A surface that mixes prolines, valines and other hydrophobic groups with charged and polar side chains poses a double problem: a binder has to cover the greasy parts without stranding polar groups away from water. Here that surface belongs to a 2Fe-2S ferredoxin-type domain-containing protein from Agreia, and the binder is a helical minibinder of 92 residues.

Target sequence: MESDTGNPLVVEFDGEQHELLWPPAVPLAVFLKSRGIKVPYACGEGYCGGCIARLTGGSVTMAINEILDDDDLANDLILGCQAVPDGDEPISVRYD

Starting binder: SPEEDAVTVKISKEQLERFDKEPAAFFNFVIGNWADAVMDHGAGLKIENPLGKSAVIPDDPFKLAEGMLEAAKELLSPEGQKAFKEFHDKLQ

Structure prediction before any mutation:
Amino acid sequence: MESDTGNPLVVEFDGEQHELLWPPAVPLAVFLKSRGIKVPYACGEGYCGGCIARLTGGSVTMAINEILDDDDLANDLILGCQAVPDGDEPISVRYD
Amino acid sequence: SPEEDAVTVKISKEQLERFDKEPAAFFNFVIGNWADAVMDHGAGLKIENPLGKSAVIPDDPFKLAEGMLEAAKELLSPEGQKAFKEFHDKLQ
């Protein structure tokens, strides 16, 4: 089956849990909004904190990160506007 | 069809020169404009450059990664295409 072209994704937002398939190289916030999930989205360029989410499982790569420091990253914060799937494992994210 | 209803944005000469040197800038340009097209208009994105070339990216998120690579191939210089492919490959 060709159904493994994306990562299993669980997103917790606004008290709801969404189970999705996250395509490669598509930033999280853009993907979620394209699926009708209205998560925070601001500059979209990695320079502001308007798209912050918390990574609760799996791994992401951030294309650009000009705002989160080492302490933020150690606390599992990610920029939703820049985060793309890393590897093939399931990913989970929480928006506060 | 997404191409028929696509939102059109144009790259200036200055932007094209930047994108040829800064693949991250091209990435953010495409993603931001695609997101606006999908969210505000329910449509894909058409990008035109000052050399008369264009590319269309459908509003389907599963086609966005391939669409960005094809847009780079059509819109950027050969050097820019190579740099963007290397940048984009690191996101896999």
């Amino acid at each position: 089956m060709e159904s493994d072209t994306g990562n299993p994704l669980v997103v917790e937002f606004d008290g709801e849990q969404h189970e999705l398939l996250w395509p490669p190289a598509v930033p999280l916030a853009v993907f979620l909004k394209s699926r009708g999930i209205k998560v925070p989205y601001a500059c979209g360029e990695g320079y502001c904190g308007g798209c912050i989410a918390r990574l609760t499982g799996g791994s992401v790569t951030m294309a650009i990160n000009e705002i989160l420091d080492d302490d933020d990253l150690a606390n599992d914060l990610i920029l939703g506007c820049q985060a793309v799937p890393d590897g093939d494992e399931p990913i989970s994210v929480r928006y506060d | 069809s997404p191409e028929e209803d696509a939102v059109t944005v144009k790259i200036s000469k200055e932007q094209l020169e930047r994108f040829d040197k800064e693949p991250a800038a091209f990435f953010n340009f495409v993603i931001g404009n695609w997101a606006d097209a999908v969210m505000d208009h329910g449509a894909g994105l058409k990008i035109e450059n000052p050399l008369g070339k264009s590319a269309v990216i459908p509003d389907d998120p599963f086609k966005l990664a391939e669409g960005m690579l094809e847009a780079a191939k059509e819109l950027l210089s050969p050097e820019g295409q190579k740099a963007f492919k290397e940048f984009h490959d690191k996101l896999q």

Every structure and every effect on binding described here is computed rather than measured. Each variant is made from the best design so far, called the parent, and all mutations are in the binder.

## Variant 1: Ala24→Met, Asn28→Leu, Phe62→Ile

On the binder's helix 2, Ala24 rests on target Ile64, while Asn28 lies against target Glu45 and hydrogen bonds to Gln82. On helix 3, Phe62 covers target Leu21 and Pro23. Replacing all three is predicted to be severely damaging. No reliable binding arrangement emerges, and the blame cannot be assigned to one mutation.

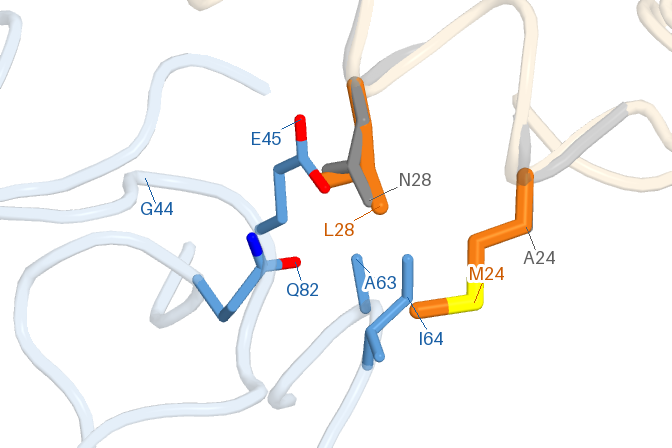
Asn28→Leu and Ala24→Met laid onto the parent's pose, with old side chains gray, new ones orange, and target residues including Glu45, Ile64 and Gln82 blue. Here and below, any dashes link polar atoms that lie close in one sampled model; some don't hold up in repeat predictions, and the text doesn't count them.

## Variant 2: Trp34→His, Ala65→Leu, Gln92→Val

Trp34 on helix 2 leans on target Val30 and Ser34, whereas the binder's Ala65 and terminal Gln92 only graze target Pro24 and Ala25. The prediction for this trio is heavy damage, with the binder's placement left uncertain. Lost tryptophan packing or crowding at position 65 could each contribute.

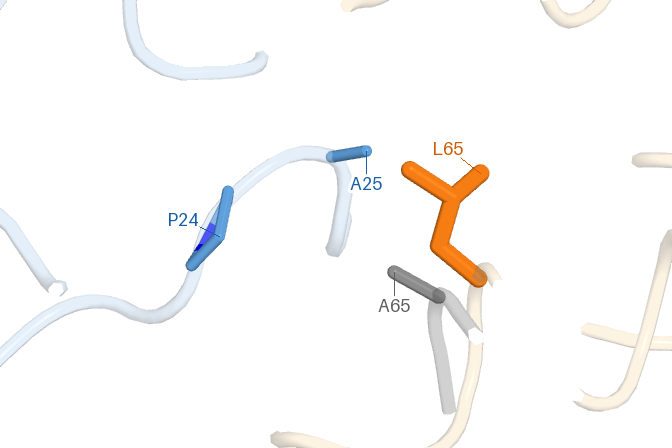
Ala65→Leu beside target Pro24 and Ala25.

## Variant 3: Trp34→Leu

Now the tryptophan over target Val30 and Ser34 changes alone. This is predicted to be damaging. Leucine makes no consistent contact with the target, suggesting that being hydrophobic is insufficient without the reach of the indole ring.

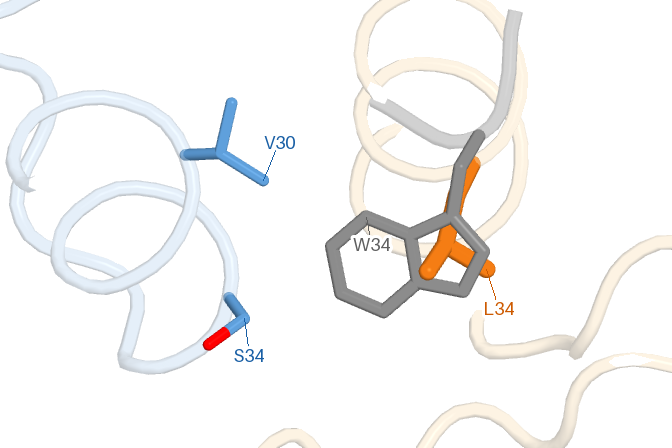
Trp34→Leu with target Val30 and Ser34.

## Variant 4: Pro61→Val

Pro61 on helix 3 sits against target Phe31. Valine is predicted to be tolerated, with no clear gain, so the parent stays. It keeps Phe31 and adds target Ser34, while binder Leu91 picks up target Ala25. These gains may be offset as binder Val38 and Phe62 lose target Ser34 and Leu21, respectively.

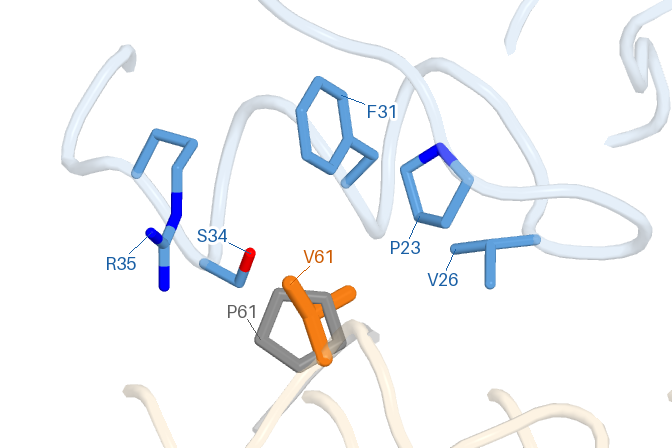
Pro61→Val near target Val26, Phe31 and Ser34.

## Variant 5: Phe62→Glu

An acid replaces the ring covering target Leu21 and Pro23. The modelled effect is strongly damaging, and no dependable complex is found. A carboxylate is costly to strip of water, which probably makes it a poor partner for these nonpolar residues.

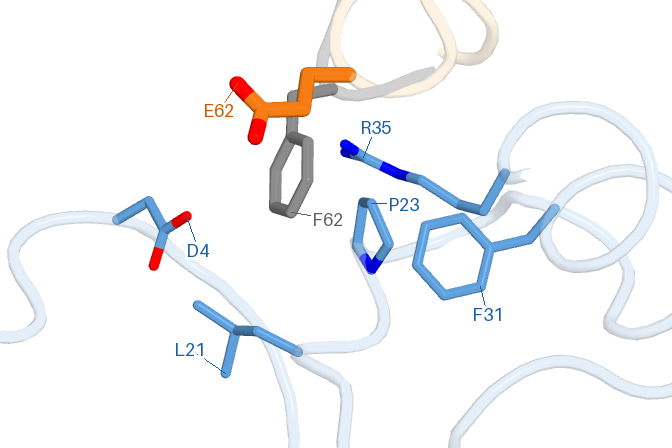
Phe62→Glu among target Leu21, Pro23, Phe31 and Arg35.

## Variant 6: Phe62→Pro, Met68→Trp, Gln92→Ser

The same ring over target Leu21 and Pro23 changes along with Met68 and Gln92, which both brush target Ala25. Together the mutations are predicted to be very damaging, leaving the docking unresolved. Proline removes the aromatic surface and may disturb helix 3, though the bulky tryptophan could also be responsible.

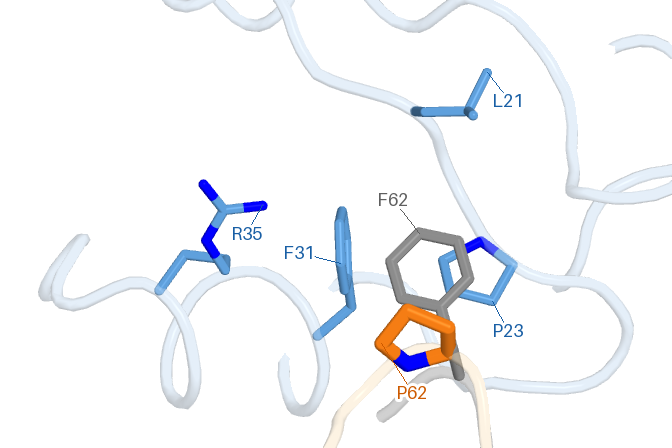
Phe62→Pro facing target Leu21, Pro23 and Phe31.

## Variant 7: Leu64→Tyr

Leu64 on helix 3 contacts target Val26. Tyrosine is predicted to be tolerated but roughly neutral, and is not kept. Its ring spans target Ala25 and Val26, but binder Trp34 and Val38 both lose target Ser34, perhaps cancelling the benefit.

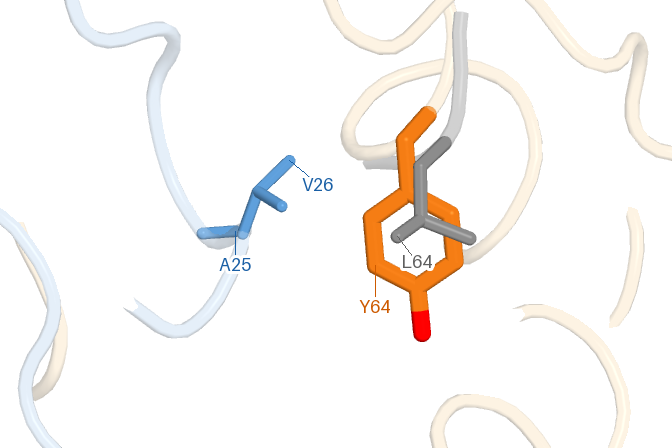
Leu64→Tyr next to target Ala25 and Val26.

## Variant 8: Ile31→Leu

Ile31 on helix 2 nestles against target Pro27 and Val30. Its isomer is predicted to be advantageous, and this variant becomes the parent. Leucine touches the same residues, so the contacts do not explain the gain. Its greater preference for helices is one possible reason.

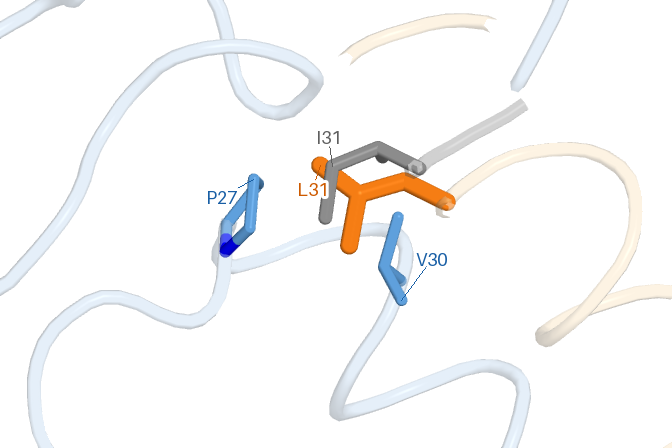
Ile31→Leu with target Pro27 and Val30.

## Variant 9: Asn28→Arg

Asn28 touches target Glu45 and hydrogen bonds to Gln82, and the mutation brings a positive charge to that spot. It is predicted to be severely damaging. Arginine still lies against Glu45, but no salt bridge appears and the Gln82 bond vanishes. Binder Leu91 gains target Ala25, apparently too little to compensate for losing a well-placed amide.

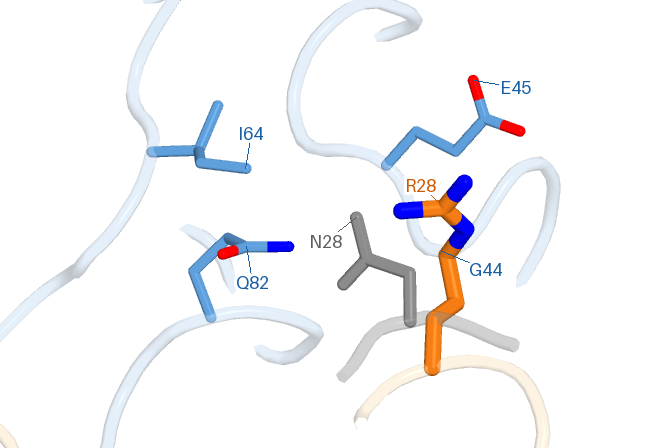
Asn28→Arg near target Glu45, Ile64 and Gln82.

## Variant 10: Leu31→Thr, Phe62→Leu, Ala65→Gly

In the parent, Leu31 meets target Pro27 and Val30, Phe62 covers target Leu21 and Pro23, and Ala65 skims target Pro24 and Ala25. Shrinking all three is predicted to be advantageous, and the set is carried forward.

Thr31 keeps the same partners, Leu62 trades target Leu21 for Thr5, and Gly65 remains in only faint contact. Binder His88 now reaches target Ala25. Smaller side chains may let the helices settle differently, but this variant cannot show which mutation helps.

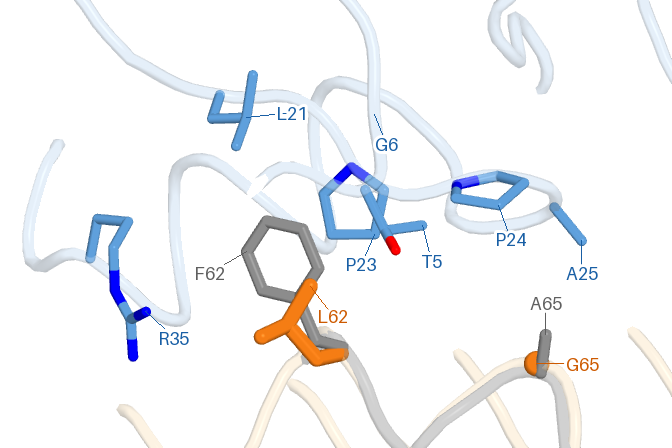
Phe62→Leu and Ala65→Gly with target Thr5, Leu21, Pro23, Pro24 and Ala25.

## Variant 11: Leu91→Tyr

Leu91 on helix 4 presses against target Ala63 and Val84. Tyrosine here is computed to be highly damaging. It retains both partners, but target Ala63 exchanges binder Phe27 for Phe87, and binder His88 loses target Ala25. The larger ring seems to disturb the packing around it.

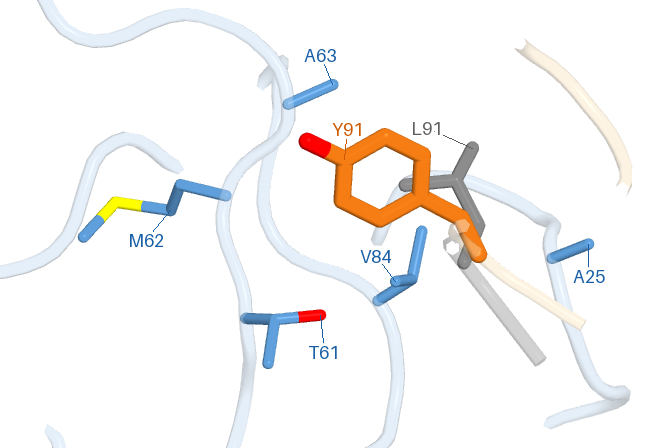
Leu91→Tyr beside target Ala25, Ala63 and Val84.

## Variant 12: Phe27→Asp

Phe27 on helix 2 bridges target Pro27 and Ala63. Aspartate is predicted to be severely damaging, and the binder can no longer be placed with confidence. The likely cause is that a short, charged group cannot fill the ring's hydrophobic space.

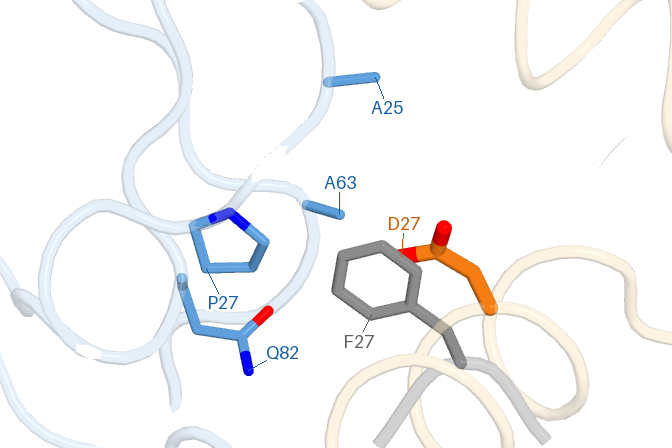
Phe27→Asp among target Pro27, Ala63 and Gln82.

## Variant 13: Leu62→Phe

Leu62, which touches target Thr5 and Pro23, reverts to the starting residue. The reversal is predicted to be advantageous and enters the parent. Phenylalanine holds both partners and regains target Leu21, probably thanks to its broader surface, while binder Met39 adds target Gly36. This suggests that variant 10 improved despite its leucine.

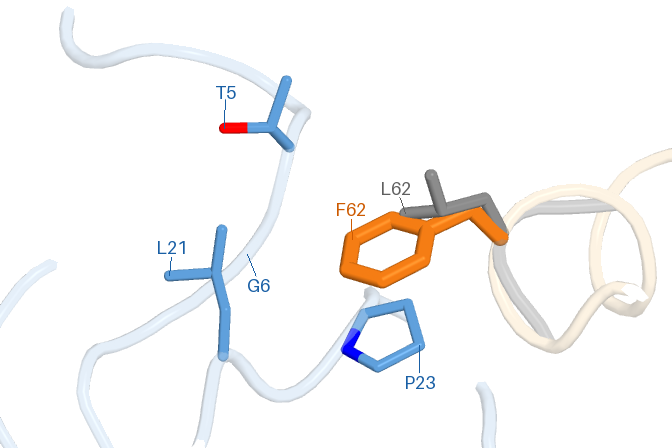
Leu62→Phe with target Thr5, Leu21 and Pro23.

## Variant 14: Asp5→Asn, Thr31→Ser, Gly65→Ser

Binder Asp5 lies in a loop with no lasting target contact, Thr31 rests on target Pro27 and Val30, and Gly65 now just grazes target Val26. This combination is predicted to be advantageous, giving a new parent.

Asn5 still has no regular partner. Ser31 only brushes target Pro27, Val30 and Tyr41, and Ser65 lightly meets target Pro24 and Ala25. These contacts do not account for the improvement, and no single mutation can take the credit.

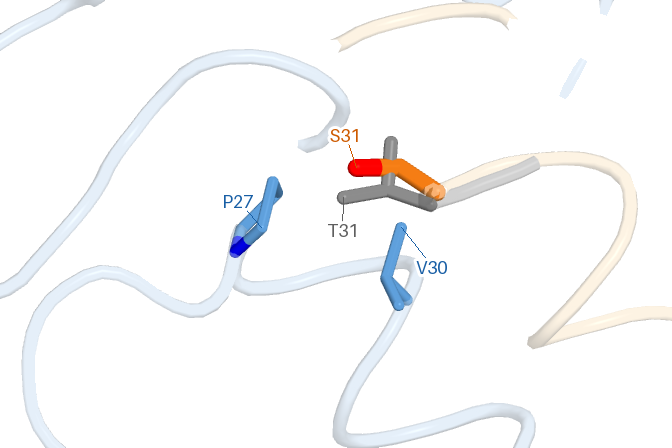
Thr31→Ser facing target Pro27 and Val30.

## Variant 15: Asn28→Ile, Val38→Glu, Asp60→Glu

Asn28 engages target Glu45 and Gln82, Val38 touches target Ser34, and the loop residue Asp60 has no stable target partner. The predicted result is strongly damaging.

Ile28 contacts target Glu45 and Ile64, Glu38 keeps target Ser34, and Glu60 stays unengaged. Binder Ser31 and Phe62 even gain packing against target Val30 and Gly6, respectively. The Gln82 hydrogen bond is missing again, a plausible cause, although the new charge at position 38 may matter too.

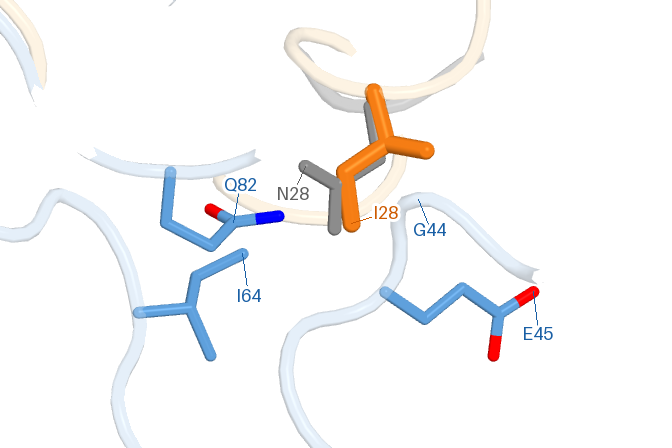
Asn28→Ile near target Glu45, Ile64 and Gln82.

## Variant 16: Phe62→Tyr

A hydroxyl is added to the ring over target Thr5, Leu21 and Pro23. It is predicted to be tolerated, with little net change, so the parent keeps phenylalanine. Tyrosine hydrogen bonds to the target's Leu21 backbone and packs with Leu21, Pro23 and Phe31, giving up Thr5. The new bond may merely repay the cost of taking the hydroxyl out of water.

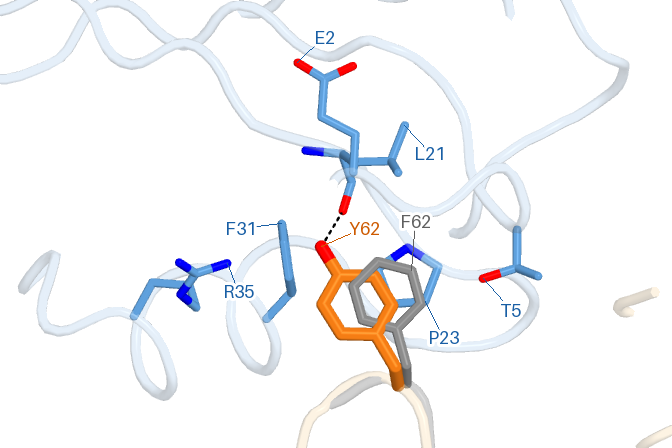
Phe62→Tyr among target Thr5, Leu21, Pro23 and Phe31.

## What this target wants

The best design is variant 14, whose predicted binding is far better than that of the start. Its net mutations are Asp5→Asn, Ile31→Ser and Ala65→Ser.

Final binder: SPEENAVTVKISKEQLERFDKEPAAFFNFVSGNWADAVMDHGAGLKIENPLGKSAVIPDDPFKLSEGMLEAAKELLSPEGQKAFKEFHDKLQ

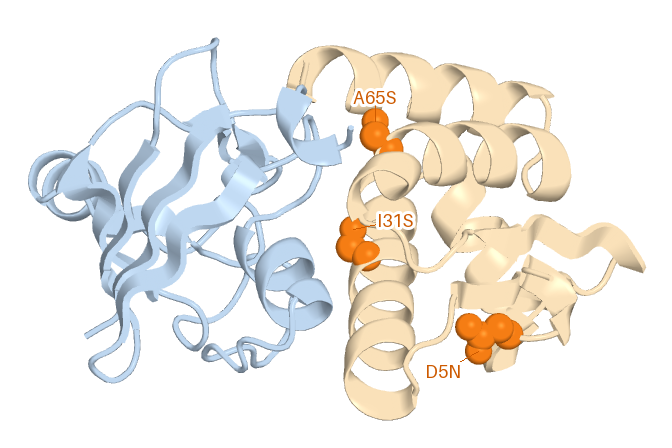
The final complex, with the target pale blue, the binder pale orange and side chains that differ from the start shown as orange spheres.

The predictions favor keeping the binder's large hydrophobic anchors: Phe27 on target Pro27 and Ala63, Trp34 on target Val30 and Ser34, and phenylalanine or tyrosine at position 62 over target Leu21 and Pro23. Against target Ala63 and Val84, they prefer Leu91 to the bulkier tyrosine. They also favor Asn28 with its hydrogen bond to target Gln82, since every variant that replaces it fares much worse.

Binder Ala24, Ala35, Val38, Met39, Pro61 and Leu64 complete the packing, with some latitude at positions 61 and 64. The confidently modelled final interface also has a salt bridge from binder Asp36 to target Lys33, which no variant tests. Small residues at binder positions 31 and 65 suit the best design, though they arrive only alongside other mutations.

The changes to avoid, according to the predictions, are acids in place of Phe27 or Phe62, a shorter side chain at position 34, and any trade of the Asn28 amide for a positive charge or extra hydrophobic contact.